The starting design was a nanobody modelled against a nucleoside/nucleotide kinase family protein from Holdemanella, possibly a single domain of it, with all three CDR loops touching the target.

Target sequence: MKMMNKFIVNGNEVNAYYSSNDINDVLIPLLKRWIHIYETKKKRVIVYLAACPGSGKSTLALFLEELFKSLNASCTFQTIGMDGFHFYNDYLKKHDLLNEKGSRNTFDVEKLKSYILKTKEEDCFWPIYSRMVHNPIENQVYIQSDIVLIEGNYLLSKDAPWNELLPLCDDSVFLNVDPSILKERLIKRKSLSIGLDKAIHFYEQSDSKNIQYVLNSKQCPNIEIELSTR

Starting nanobody: QVQLVETGGGSVQAGDSLTLSCAASERNAFSIEAGWYRQVPGKEREPVAALAWSGDITNYADSVEGRFTISRDNAKNTMYLRMSSLKPEDTAVYYCAAAKLRSSLFQSLYWGQGTQVTVSS

Predicted structure:
């Protein structure tokens, strides 16, 4: 059974499809695995979901929240992204990083690390990234669930300072997507705002470099998954 | 469901000022951020000004910076766009929009009906 969900991401409607095989053979087993880790640990479980840009990791995270409800588990599950940990634009301008926004160097990893450490022990608020003011907004999402999935491109990076994050999770997942599919999705998405020619140029100057970095720097996750694409 | 109602549009002369208001049907309609967009017939809706509620962070389109000011009144559950030094190219339908968190990773945008601003030379 395929499930289709409509989402608004960056002002654009996005549809998601997951096959019955993906749901039954991959996604439900992942959720049950994390439930078991929680039942054994008896403390909050932190899961990382990493992937290249354009892989649909945010959509998958939201689908996992919906799918979790169908399991009728006695524990709770929620997801959060790392985009709220971008440095503020004033900092990015000062360090000549504003044009690289989204790259590994534009995130406040020390802040992210401190929030993960706090989240392991207590309920707390996390920031989000605003698409309207193009900056982080503090204290927007309350983290209170037994199992917390954190999604982000660079969570498995071997390079400092990102390399300090992997030891903090209880489980780690990498979502593999063929780079040709990533290229198609990213160009299509960007072309909606700046046109096809500029979108191709942006991909070559930014997205492709970030994809290569993620693939070349990732440490070995506990689980690698590949889902059927539409 | 959140309802947003714009008022204050009209016809003015170049150089005049005008203030748009956006009233929300729910107290938490402006819980994250809100903004103003505008649309000229035959073109895409474009951002004009935005305000994040936490920390009063603003963002303005280059074409309006220094002339337009976005603000809020939490007691009245209302957002404003003060437009000064209006130019004919500011002529458009102005829409207010608000973001509401649906989940940790998903925000819904809510739109008003729009209000016409016409600036004559």
């Amino acid at each position: 059974m395929k499930m289709m969900n409509k989402f608004i991401v960056n002002g654009n409607e996005v549809n998601a499809y997951y096959s019955s095989n993906d749901i039954n053979d991959v996604l439900i087993p992942l959720l049950k695995r994390w439930i078991h880790i929680y039942e054994t640990k008896k403390k909050r479980v932190i899961v990382y979901l990493a992937a290249c840009p354009g892989s649909g990791k945010s959509t998958l995270a939201l689908f996992l929240e919906e799918l979790f409800k169908s399991l009728n588990a006695s524990c709770t599950f929620q997801t959060i992204g790392m985009d709220g940990f971008h440095f503020y634009n004033d900092y990015l301008k000062k360090h000549d990083l504003l044009n690289e926004k989204g790259s590994r160097n534009t995130f406040d990893v020390e802040k992210l690390k401190s929030y993960i450490l706090k989240t392991k022990e207590e309920d707390c608020f996390w920031p989000i990234y605003s698409r309207m003011v193009h900056n982080p907004i503090e204290n927007q999402v309350y983290i209170q669930s037994d199992i917390v999935l954190i999604e982000g491109n660079y969570l498995l990076s071997k390079d400092a300072p990102w390399n300090e994050l992997l030891p903090l999770c209880d489980d780690s997942v990498f979502l593999n997507v063929d780079p040709s599919i990533l290229k198609e999705r990213l160009i299509k998405r960007k072309s909606l705002s700046i046109g096809l020619d500029k979108a191709i140029h942006f991909y070559e100057q930014s997205d492709s470099k970030n994809i290569q970095y993620v693939l070349n720097s990732k440490q070995c996750p506990n689980i690698e998954i590949e889902l059927s694409t539409r | 469901q959140v309802q947003l109602v714009e008022t204050g549009g009209g016809s003015v002369q170049a150089g005049d000022s005008l203030t748009l208001s956006c009233a929300a049907s729910e107290r938490n309609a402006f819980s994250i951020e809100a903004g103003w967009y505008r649309q000229v017939p035959g073109k895409e809706r474009e951002p004009v000004a935005a305000l994040a509620w936490s920390g009063d962070i603003t963002n303005y389109a280059d074409s309006v910076e220094g002339r337009f000011t976005i603000s809020r009144d939490n007691a009245k559950n209302t957002m404003y766009l003060r437009m000064s030094s209006l130019k004919p190219e500011d002529t458009a339908v102005y829409y207010c929009a608000a973001a509401k968190l649906r989940s940790s990773l998903f925000q819904s945008l809510y739109w008003g009906q729009g209000t016409q601003v016409t600036v004559s030379s």

CDR1, CDR2 and framework residue Y37 gathered around target M132, V133 and I137. In CDR3, L101 lay against target Q140, S104 hydrogen-bonded to target T79, and L105 and F106 covered a hydrophobic patch formed by target F7, I8, L62 and I80. Every structure and binding effect described here was computed rather than measured.

The first step, A50V, A99V and F106L, was predicted to destabilize the complex severely. Binder A50 had rested on target M132 and F106 on target F7, I8 and L62, while A99 had no steady partner. The variant could not be placed reliably, leaving the responsible mutation unknown.

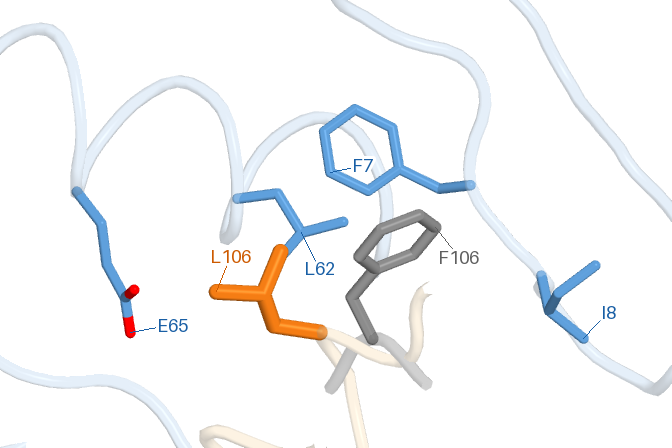
F106L near target F7, I8, L62 and E65, with the old side chain gray, the new one orange and target residues blue. Each close-up shows one of several predicted models, with close polar atoms joined by dashes; a bond that most other predictions lack is treated as absent in the text.

S54N and I57L, both in CDR2, were predicted to stabilize the complex and gave the current lead. Leucine, which branches farther from the backbone than isoleucine, lay on target Y88 and N135 instead of V133. N54 gave up the serine's faint contacts, and binder E33 gained a hydrogen bond to the target V133 backbone. The leucine's new seat may explain the benefit, though neither mutation was tried alone.

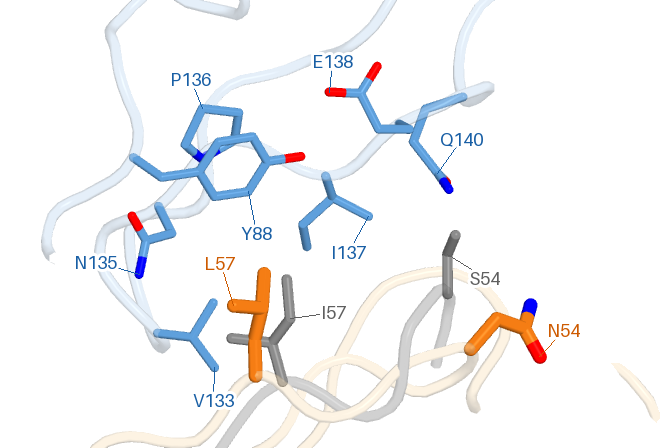
I57L and S54N with target Y88, V133, N135 and I137.

With L101I, S103I and S104G in CDR3, the prediction was strong destabilization. In the current lead, L101 touched target V141, S103 grazed target L62 and E65, and S104 hydrogen-bonded to target E65 and T79. No dependable pose emerged. Two beta-branched residues and a flexible glycine may together have reshaped the loop.

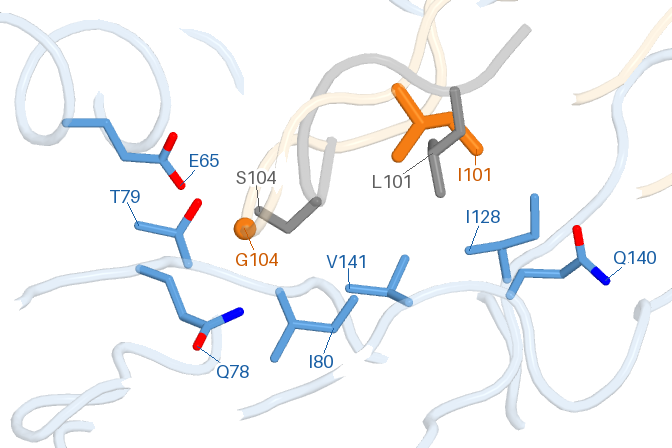
S104G and L101I beside target E65, T79, I80 and V141.

The next step, L57A, L105H and Q107K, was predicted to destabilize the complex greatly and gave no trustworthy pose. It shortened the leucine lying on target Y88 and put a polar ring where L105 had met target L62, I80 and E151, plausibly costing hydrophobic contact at both sites. Binder Q107 had only brushed target I8.

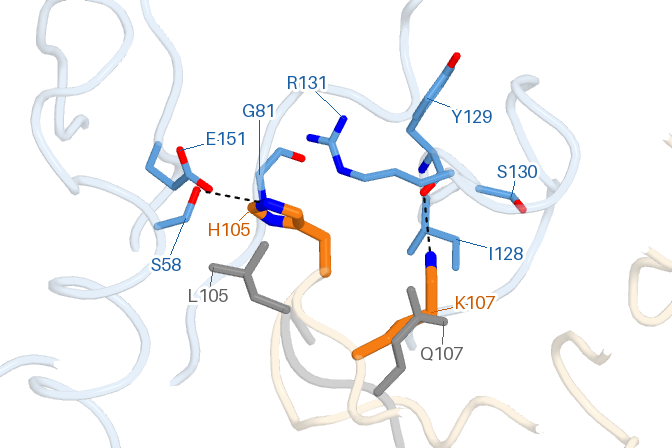
L105H and Q107K near target S58, Y129 and E151.

Combining S103D, S104V and L105N brought a large predicted destabilization, with the nanobody's placement uncertain. Valine lacked the hydroxyl that S104 had offered target T79, asparagine replaced a well-packed leucine, and aspartate put a negative charge near target E65. Any of these could have contributed.

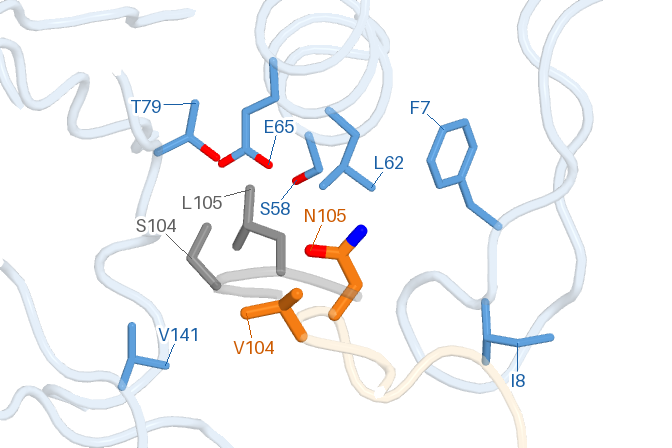
S104V and L105N, laid onto the earlier design's pose, near target L62, E65 and T79.

In CDR1, I32V, E33V and A34V were predicted to stabilize the complex, and all three joined the current lead. Binder E33 had hydrogen-bonded to target S130 and the V133 backbone; the valine instead nestled against target M132, V133 and I137. This nonpolar cluster may suit an uncharged partner, since burying a carboxylate is costly. Binder V32 eased away from target I128 and V34 stayed marginal, while S104 lost its bond to target E65 and gained contact with V141.

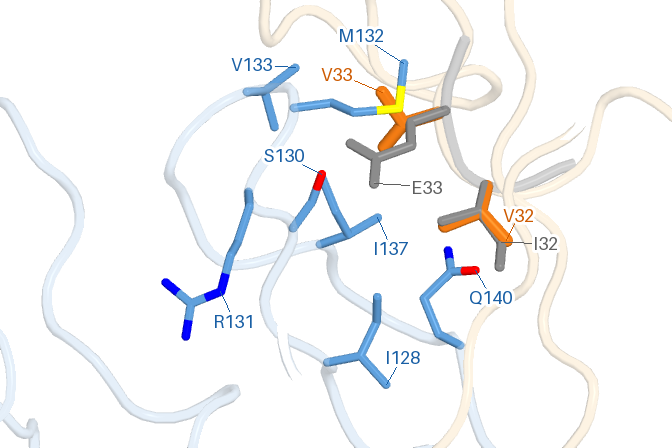
E33V and I32V with target I128, S130, M132, V133 and I137.

V32D with F106W was expected to destabilize the complex sharply. The tryptophan reached target F7, whereas the phenylalanine had by then only skimmed target L62, and D32 kept just a faint contact with target Q140. Binder V33 lost its contact with target V133, and S104 lost a hydrogen bond to target T79 and its contact with V141, suggesting that the added bulk or charge disturbed the wider fit.

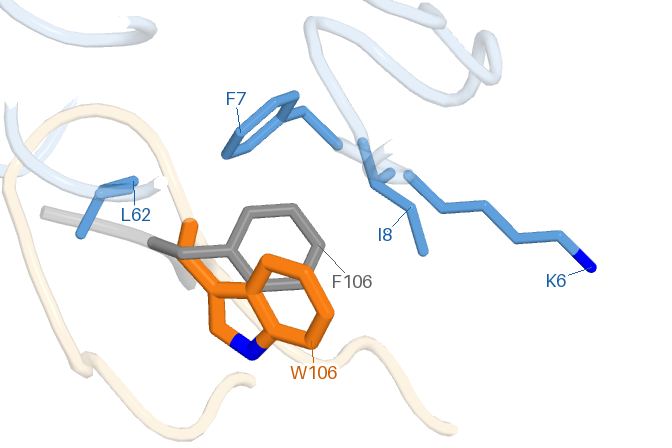
F106W beside target K6, F7, I8 and L62.

For L51Y, A52E and L101I, modelling indicated a heavily destabilized complex with no settled pose. Binder L51 and A52 had sat at the edge of target V133, and L101 on target I128 and Q140. A glutamate beside the nonpolar cluster was one possible cause, altered CDR3 packing another.

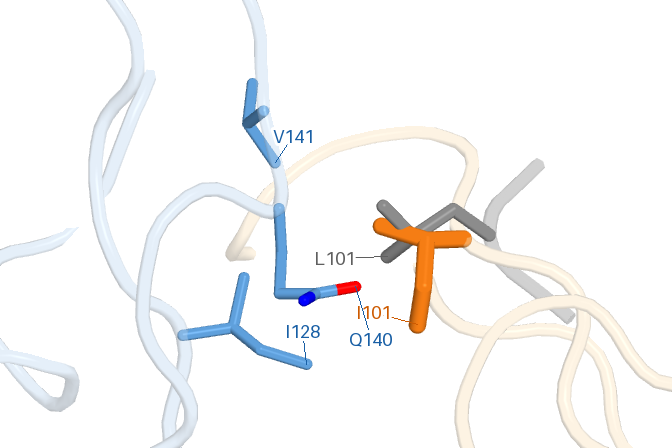
L101I with target I128, Q140 and V141.

Three aromatic mutations, V33Y, L57W and S103W, were predicted to destabilize the complex markedly. Binder V33 and L57 already fitted against target M132 and Y88 respectively, while S103 was peripheral. The large rings may have lacked room, although no reliable pose was available to show it.

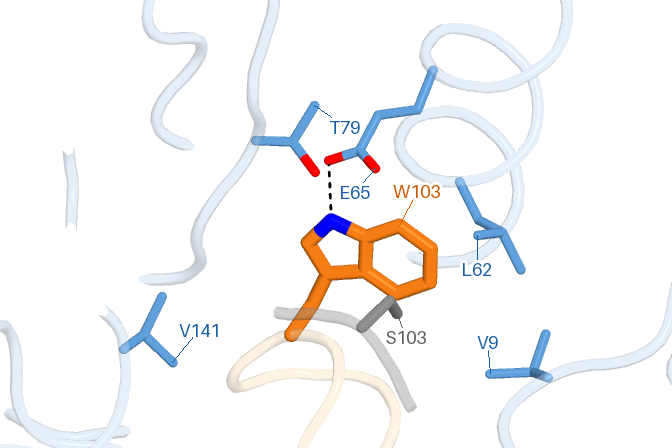
S103W near target V9, L62, E65 and T79.

A steep predicted loss of stability followed V33H, V34I and N59S, again without a clear placement. Histidine brought a larger, more polar group to target M132, V133 and I137, and serine shortened the side chain that had rested on target V133. Either could have spoiled the fit around that loop.

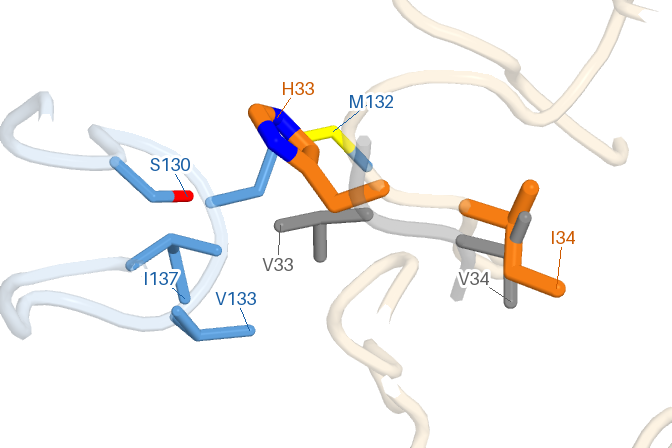
V33H and V34I beside target S130, M132, V133 and I137.

V34S, S104G and F106R left predicted stability about the same, so the current lead was kept. Glycine gave up both hydrogen bonds to target T79, arginine leaned on target L62 more than phenylalanine had, and position 34 remained marginal. Either those bonds mattered little or the other mutations offset their loss.

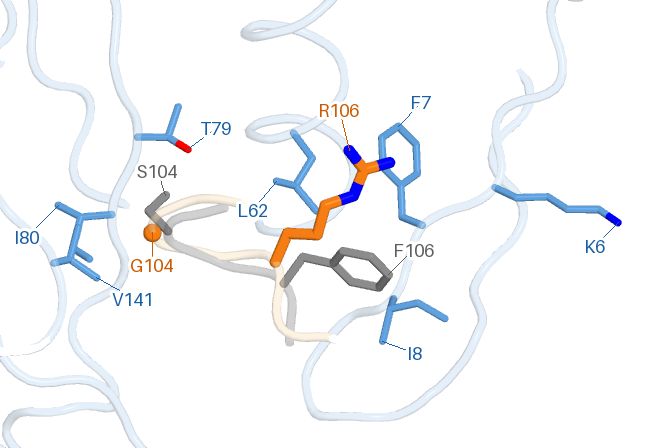
S104G and F106R with target I8, L62, T79 and I80.

The step introducing V33A, V34M and F106A was predicted to stabilize the complex and became the current lead. A33 kept only target M132, but binder A52 regained contact with target I137. A106 settled onto target L62, which the phenylalanine had merely grazed, and M34 scarcely reached the target. Smaller side chains at 33 and 106 may have allowed closer seating, though their effects were not separated from the methionine's.

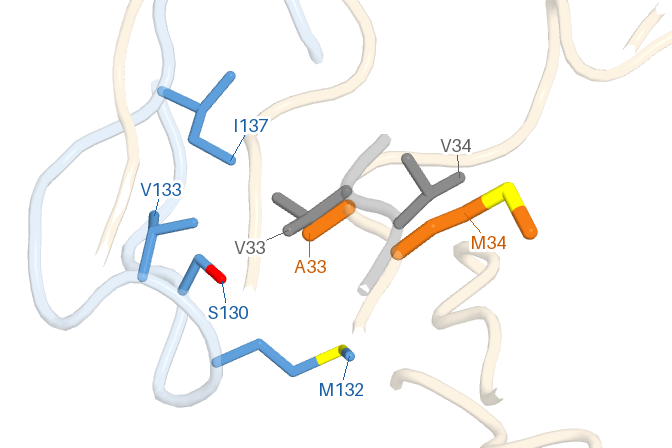
V33A and V34M near target S130, M132, V133 and I137.

S104G, S108K and L109I were predicted neither to stabilize nor to destabilize the complex appreciably, and were not carried forward. The hydrogen bonds to target T79 disappeared again. K108 reached target I8 where serine had had no steady partner, and binder residue 109 moved from target M132 to G11, so gains and losses may have balanced.

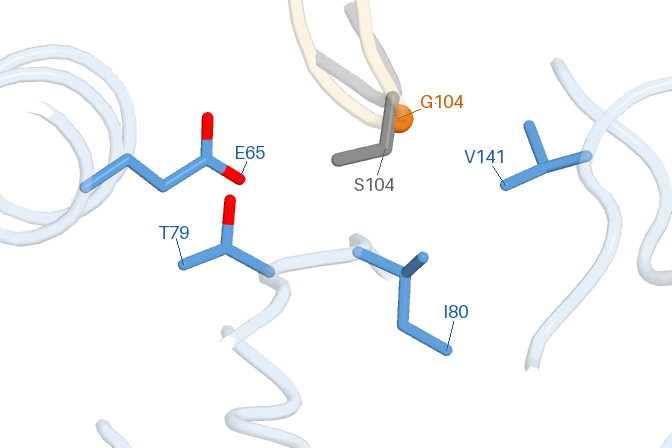
S104G beside target E65, T79, I80 and V141.

Together, A50I, N59V and A106F destabilized the modelled complex. I50 added target V133 to its contact with M132, while V59 largely withdrew from V133. The restored F106 touched target V9 and S58 as well as L62, and binder L57 gained target V133. These mostly broader contacts did not explain the result.

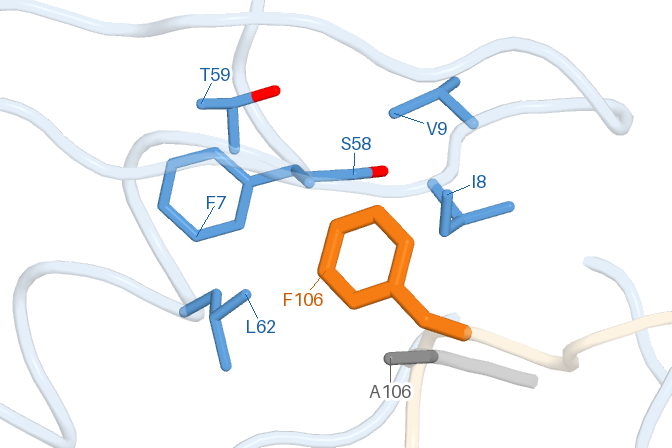
A106F with target V9, S58 and L62.

G35N, S103I and L109I were predicted to destabilize the complex profoundly, leaving no credible pose. Binder L109 had lain against target M132, with G35 at that methionine's fringe and S103 near target L62 and E65. Giving position 35 a side chain may have crowded the site or strained the nanobody's fold.

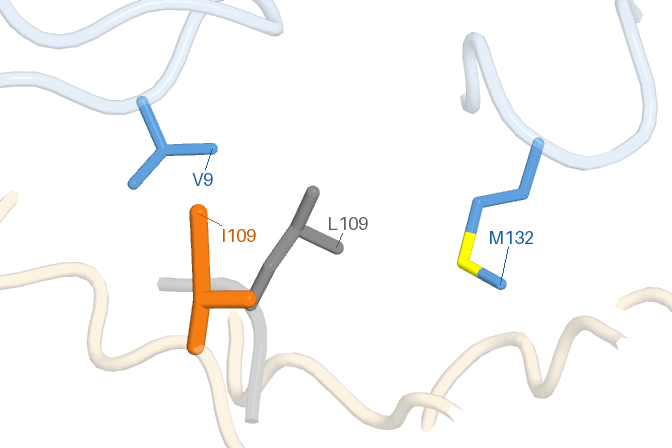
L109I, laid onto the earlier design's pose, near target V9 and M132.

The best design overall carried I32V, E33A, A34M, S54N, I57L and F106A. It was predicted to form a far more stable complex than the starting nanobody, with a confidently modelled interface.

Final nanobody: QVQLVETGGGSVQAGDSLTLSCAASERNAFSVAMGWYRQVPGKEREPVAALAWNGDLTNYADSVEGRFTISRDNAKNTMYLRMSSLKPEDTAVYYCAAAKLRSSLAQSLYWGQGTQVTVSS

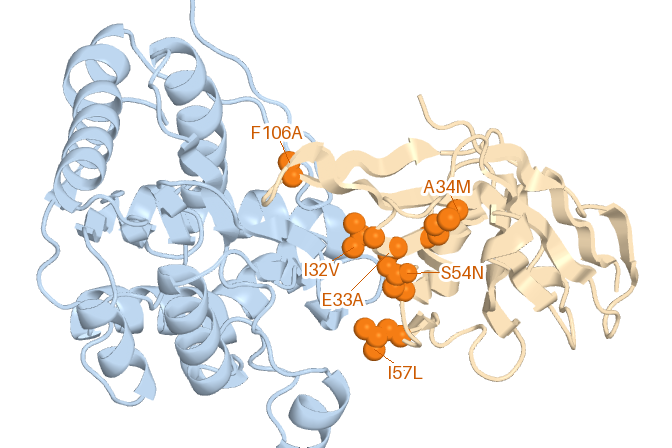
The whole final complex, with the target pale blue, the binder pale orange and side chains that differ from the start as orange spheres.

The predictions favored a compact, largely nonpolar face around target M132, V133 and I137: alanines at binder 33, 50 and 52, flanked by N59 and L109, with L57 reaching target Y88. Aliphatic V32 and L101 covered target Q140, while L105 and a small A106 served the patch around target L62 and I80. Binder Q107 hydrogen-bonded to the target Y129 backbone and S104 to target T79, although glycine at 104 was tolerated in two combinations. The predictions disfavored combinations containing rings at 33, acidic residues at 32 or 52, isoleucine at 101, replacements for S103, polar residues at 105 or added aromatic bulk at 106. Because mutations always came in groups, each preference remained an inference.